The target is an SCP2 domain-containing protein from Mycobacterium, possibly a single domain of it. The site is mostly helical, with aliphatic side chains interspersed with lysines and arginines, and an aspartate in a loop.

Target sequence: MTQTYPFLSEQWFGAVKDLLADGEPELPEPLRGLVVNVNVTDVGVQTTYRGCWFEPGFSDDAEAALTTTSQLAYDVMIEKNLALGVRAIATGKAKLKGDKTKMMKLRAVRPTAAQEAFEQCVREVTRL

The starting binder is a 121-residue nanobody: QVQLQESGGGLEQPGGSLRLSCATSGVILDVLMKGWYRQAPGKQRELVATFILGGLIEYADFVEGRFTISRDNAKNTVYLQMNGLRPEDTAVYYCHAFGVPRGSSELDNYWGQGTQVTVSS

Predicted complex (target, then binder):
Amino acid sequence: MTQTYPFLSEQWFGAVKDLLADGEPELPEPLRGLVVNVNVTDVGVQTTYRGCWFEPGFSDDAEAALTTTSQLAYDVMIEKNLALGVRAIATGKAKLKGDKTKMMKLRAVRPTAAQEAFEQCVREVTRL
Amino acid sequence: QVQLQESGGGLEQPGGSLRLSCATSGVILDVLMKGWYRQAPGKQRELVATFILGGLIEYADFVEGRFTISRDNAKNTVYLQMNGLRPEDTAVYYCHAFGVPRGSSELDNYWGQGTQVTVSS
């Protein structure tokens, strides 16, 4: 069993960085260059989402901002429960700023094989 | 302009049934959710049942198989069949849509004015 790290911990970000060491996964065109700042309020973490991975801290180049909790971020972004994410934004449990139509259309983008493999590796090193 | 109009509420006995209807006027181009919420006095508005991400259906746990959501896309109408009604189902029931209206880049929530459902104790 691969060692796991708490979601959004320093150790977890380190593990994600190690997975990126051989290069960024090739992403579908709509995800290339995507920069979203994610504020995770219950654990006080600021992170940047770049299409299928997370980096610590905010980026000045972000085109959108998401405010959420750690459980909701895990369920939606790691476990890919998209319906929960739509419901969370609709009810205000998560807040999305920026071009919301563009962000919601990303749900229809088919992942590449490289993206799927990378995301599976991230899930395998992630625990709550 | 998107408008939602509910009908079908009323007073019922425990174990009874009601069918709620919601007609939508106006156009929502990317409908992410369309369904029903309810709000009892002193409580927060809560999901009852919704179509989500097109054809998926979600029910709240308290529905326990008693309610069925359906739709008639030709009439732009969503329904809630409520069977086995209980006093705790007493609330205002709101039709809800979440999506992008024609001519907008913004996601928004649309709510009807609500229809009262009362189940005698």
């Amino acid at each position: 069993m691969t060692q796991t790290y708490p979601f959004l911990s320093e150790q977890w970000f380190g593990a994600v960085k190690d997975l990126l060491a051989d290069g960024e996964p090739e992403l579908p065109e709509p995800l290339r260059g995507l920069v979203v700042n994610v504020n995770v309020t219950d654990v006080g973490v600021q992170t940047t989402y770049r299409g299928c991975w997370f980096e610590p801290g905010f980026s000045d180049d972000a085109e959108a901002a998401l405010t959420t909790t750690s459980q909701l971020a895990y369920d939606v972004m790691i476990e890919k429960n998209l319906a929960l994410g739509v419901r969370a934004i609709a009810t205000g449990k998560a807040k999305l700023k920026g071009d919301k139509t563009k962000m919601m259309k990303l749900r229809a983008v088919r992942p590449t094989a490289a993206q799927e493999a990378f995301e599976q590796c991230v899930r395998e090193v992630t625990r709550l | 302009q998107v408008q939602l109009q509910e009908s079908g509420g009323g007073l019922e006995q425990p174990g009874g049934s009601l069918r709620l209807s919601c007609a939508t006027s106006g156009v929502i181009l990317d409908v992410l959710m369309k369904g029903w919420y309810r709000q009892a006095p002193g409580k927060q508005r809560e999901l009852v049942a919704t179509f989500i991400l097109g054809g998926l259906i979600e029910y709240a746990d308290f529905v326990e198989g008693r309610f069925t959501i359906s739709r008639d896309n030709a009439k732009n109408t969503v329904y809630l069949q409520m069977n086995g009604l209980r006093p705790e189902d007493t609330a205002v029931y709101y039709c809800h849509a979440f999506g992008v209206p024609r001519g907008s880049s913004e996601l928004d929530n649309y709510w009807g004015q609500g229809t009262q459902v009362t189940v005698s104790s």

Numbering runs sequentially along each chain, without an antibody scheme. All structures and effects here are computed predictions; no binding was measured. The starting nanobody cannot be placed on the target with confidence.

The first design changes E to T at position 106, in the binder's CDR3, and the predicted effect is neutral. Neither version docks convincingly, so removing this negative charge is not enough to define an interface. The starting sequence remains the parent.

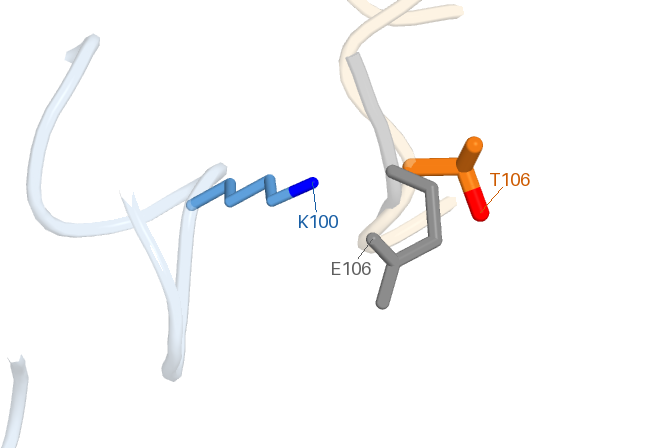
E to T at position 106, with the old side chain gray, the new one orange and target K100 blue. These views use one predicted model apiece and draw its polar contacts as dashes; the text counts only contacts that most of the models share.

With E to P at position 58, in CDR2, the modelled interface improves. The nanobody now takes up a defined position, although the proline makes no consistent contact with the target, so its contacts do not explain the gain. This design becomes the parent.

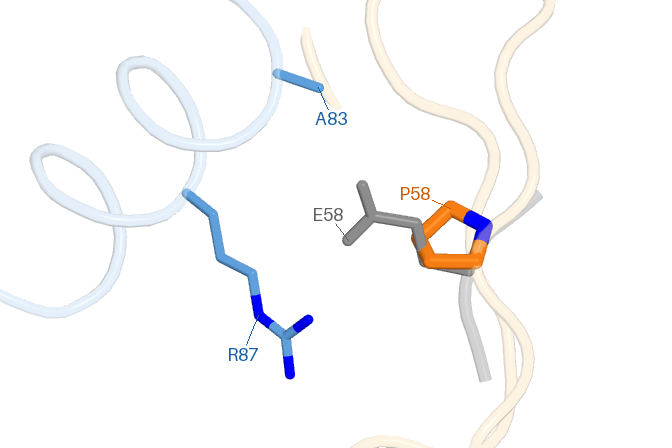
E to P at position 58, with target A83 and R87.

L to V at position 107, in CDR3, is computed to be unfavorable. The binder's leucine rests against target K100 and M104, and with valine the placement becomes uncertain. Valine is one carbon shorter and probably cannot reach the methionine and the aliphatic stem of the lysine as well. Leucine stays.

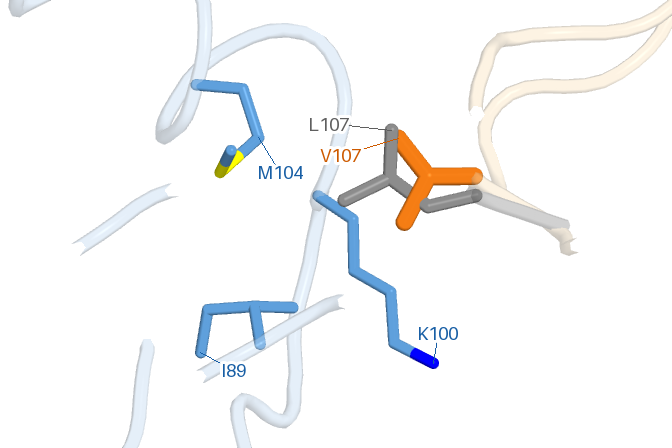
L to V at position 107, with target I89, K100 and M104.

Changing F to R at position 98, also in CDR3, is expected to reduce affinity sharply. The parent's ring covers target V86, I89 and A90, whereas the mutant has no reliable binding mode. This nonpolar patch presumably offers nothing to compensate for burying a charge, and the mutation is dropped.

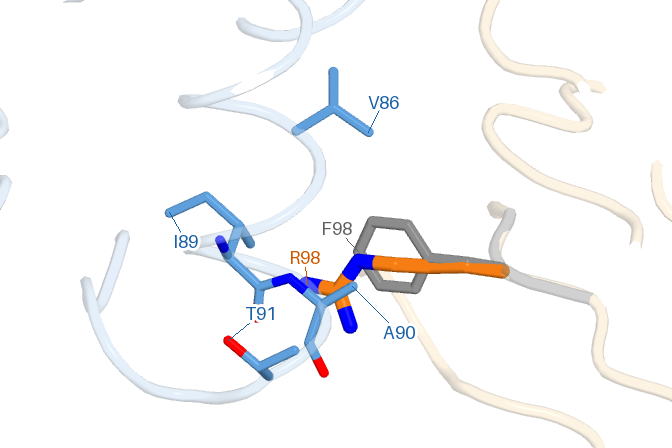
F to R at position 98, overlaid on the parent's pose, with target V86, I89, A90 and T91.

For D to G at position 30, in CDR1, the predicted effect is negative. The aspartate forms a salt bridge with target R107, and the glycine design is no longer docked with confidence. Losing the charge pair may contribute, as may a more flexible loop. The parent is unchanged.

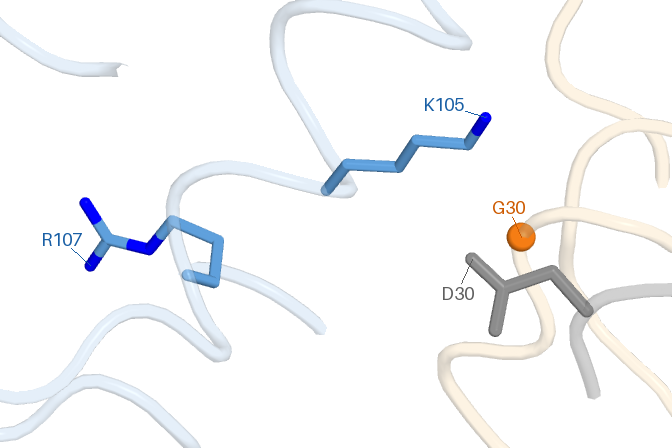
D to G at position 30, with target K105 and R107.

Next door, V to S at position 31 is computed to be favorable. Neither residue holds a contact with the target, but CDR3 repacks, with binder V100 replacing binder L107 against target M104. The benefit therefore looks indirect, perhaps through the way the loops settle. Serine joins P58 in the new parent.

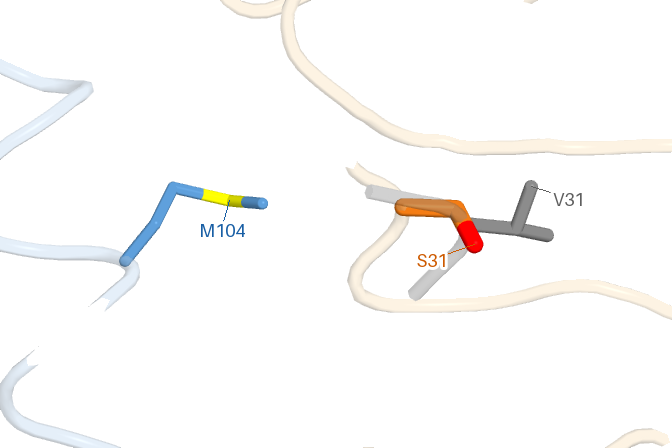
V to S at position 31, with target M104.

The next design pairs L to F at position 32 with N to S at position 109, and the modelled interface deteriorates severely. In the parent, L32 sits among target V86, M104 and R107, while N109 hydrogen bonds to the backbone of target A90. The double mutant has no clear placement and is discarded. The ring may be too bulky or the serine too short, but the two effects cannot be separated.

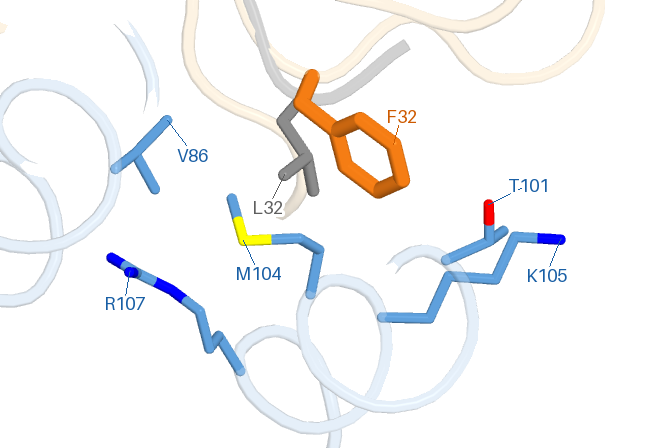
L to F at position 32, with target V86, T101, M104, K105 and R107.

Two CDR2 mutations, I to S at position 52 and L to V at position 53, together have a strongly negative predicted effect. Binder I52 lies against target A83, V86 and R87, and binder L53 against target L82, V86 and R107. Shrinking both probably strips away too much hydrophobic surface to hold the orientation, though neither mutation can be blamed alone. Neither is kept.

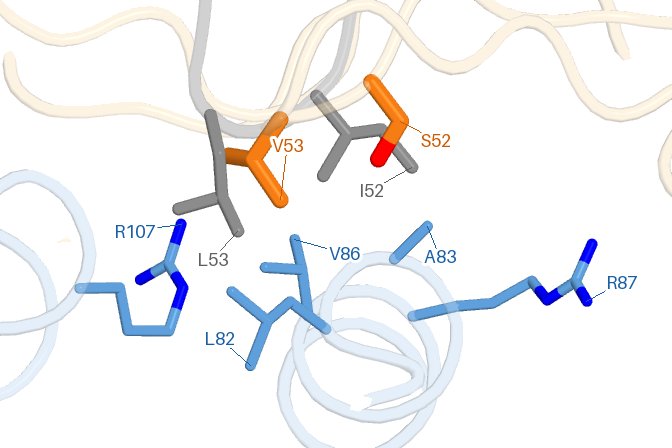
I to S at position 52 and L to V at position 53, with target L82, A83, V86, R87 and R107.

I to Y at position 52, on its own, is computed to be highly unfavorable. Isoleucine's fit against target A83, V86 and R87 gives way to an ill-defined complex. A long aromatic side chain with a polar tip probably does not fit that space, and isoleucine is retained.

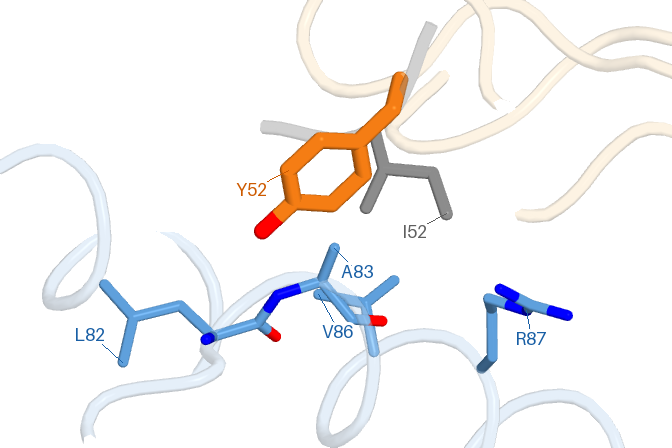
I to Y at position 52, with target L82, A83, V86 and R87.

S to P at position 31 is expected to reduce affinity greatly. The serine has no persistent target contact to lose, yet the docking becomes unreliable. Proline restricts the backbone and removes an amide hydrogen, which could distort CDR1 just before binder L32. The parent keeps serine.

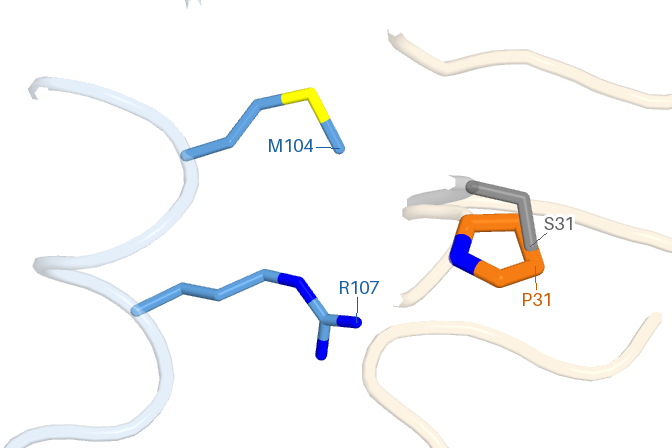
S to P at position 31, with target M104 and R107.

With D to V at position 30, the modelled interface deteriorates markedly. In this parent the aspartate only grazes target M104, yet the valine design cannot be placed reliably. Since both glycine and valine do poorly, aspartate may support the loop's shape or complement the basic surface nearby, even without a fixed salt bridge. It stays.

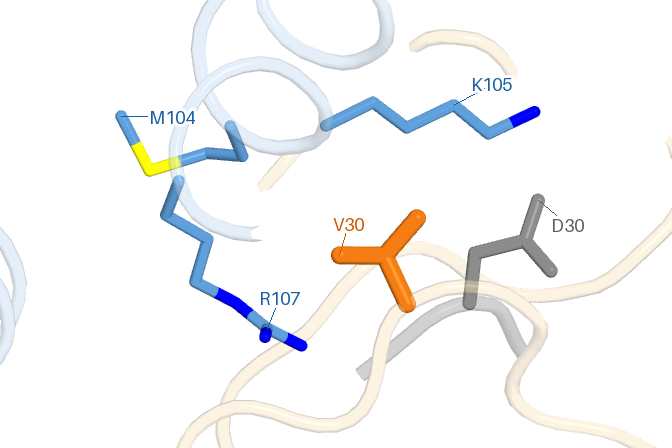
D to V at position 30, with target M104, K105 and R107.

The predicted effect of M to Y at position 33, in CDR1, is strongly negative. Methionine lies against target V86 and R87, and no convincing complex emerges with tyrosine. A flexible, unbranched chain can probably follow this helical surface where a rigid ring cannot. The mutation is set aside.

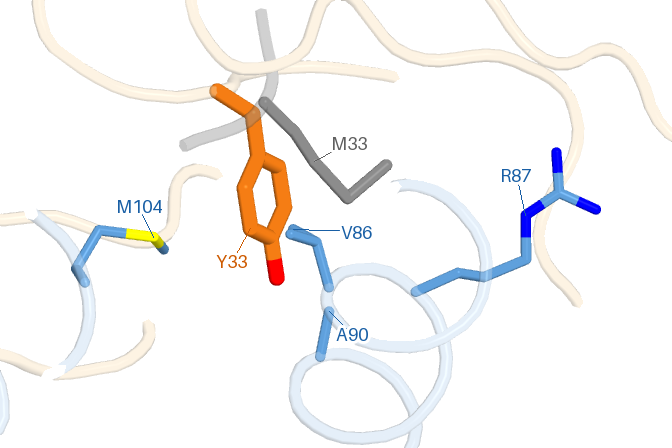
M to Y at position 33, with target V86, R87, A90 and M104.

Combining P to E at position 58 with S to R at position 105 is expected to enhance affinity substantially. Where proline had no regular partner, the restored glutamate forms a salt bridge with target R87. In CDR3, a serine that merely brushed target K100 becomes an arginine paired with target D99. The packing shifts too: binder L32 adds target M103, and binder L53 gains target A83 and L106 while leaving target R107.

Complementary charges plausibly steady the hydrophobic contacts, but neither mutation is tested alone in this parent. Replacing E58 helped earlier, which suggests that its value depends on the surrounding sequence. Both mutations are carried forward.

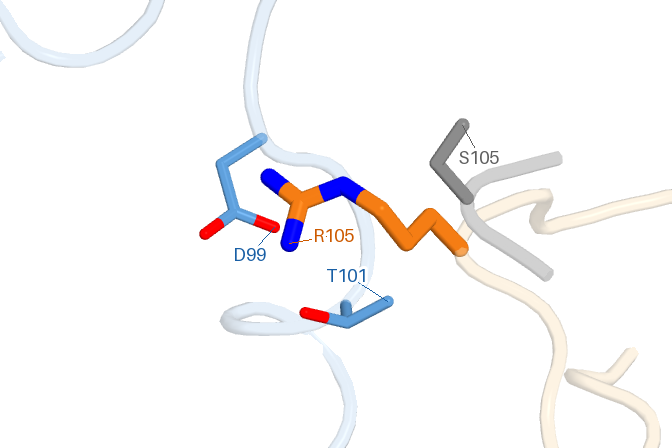
S to R at position 105, with target D99 and T101.

G to D at position 55, in CDR2, is computed to be unfavorable. Neither residue engages the target consistently. Elsewhere, binder L32 loses target M103, binder L53 loses target L106, and binder L107 moves from target M103 to M104. Glycine may permit a backbone turn that seats the leucines better, and it is retained.

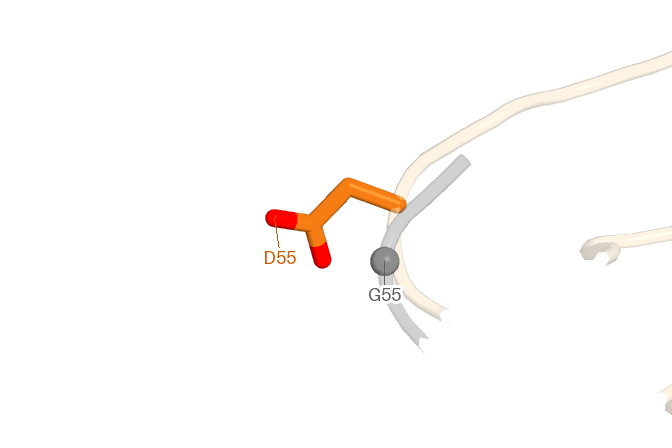
G to D at position 55, with no target residue close enough to draw.

For L to I at position 32, the modelled interface deteriorates drastically. Leucine contacts target V86, M103, M104 and R107, while its isomer leaves the binding mode unresolved. Size and hydrophobicity hardly change, so the likely cause is shape, with isoleucine branching closer to the backbone. Leucine is kept.

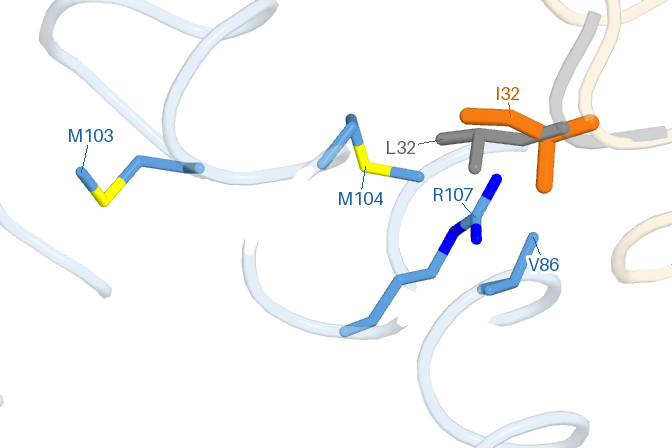
L to I at position 32, with target V86, M103, M104 and R107.

The best design overall is the one that restores E58 and introduces R105. It differs from the start only by V to S at position 31 and S to R at position 105. Its modelled interface is greatly improved, although confidence in it is only moderate.

Final sequence: QVQLQESGGGLEQPGGSLRLSCATSGVILDSLMKGWYRQAPGKQRELVATFILGGLIEYADFVEGRFTISRDNAKNTVYLQMNGLRPEDTAVYYCHAFGVPRGSRELDNYWGQGTQVTVSS

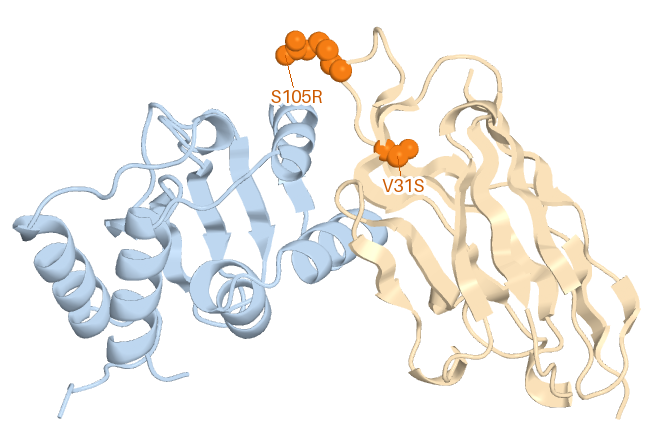
The final complex, with the target pale blue, the binder pale orange and the side chains that differ from the start as orange spheres.

Against this target, the predictions favor a closely fitted hydrophobic surface around target V86. The binder supplies it with leucines at 32 and 53, flexible methionine at 33, isoleucine at 52 and phenylalanine at 98. Binder V100 and L107 extend the packing toward target M104 and M103, and binder N109 adds a hydrogen bond to the target backbone. Around this core they favor matching charges: glutamate at 58 for target R87, together with arginine at 105 for target D99.

Loop positions with little direct contact also matter, with aspartate preferred at 30, serine at 31 and glycine at 55. The predictions argue against arginine at 98, tyrosine at 33 or 52, a shorter side chain at binder position 107, and proline at 31. Even conservative swaps in the core call for caution, since position 32 appears to need the particular shape of leucine.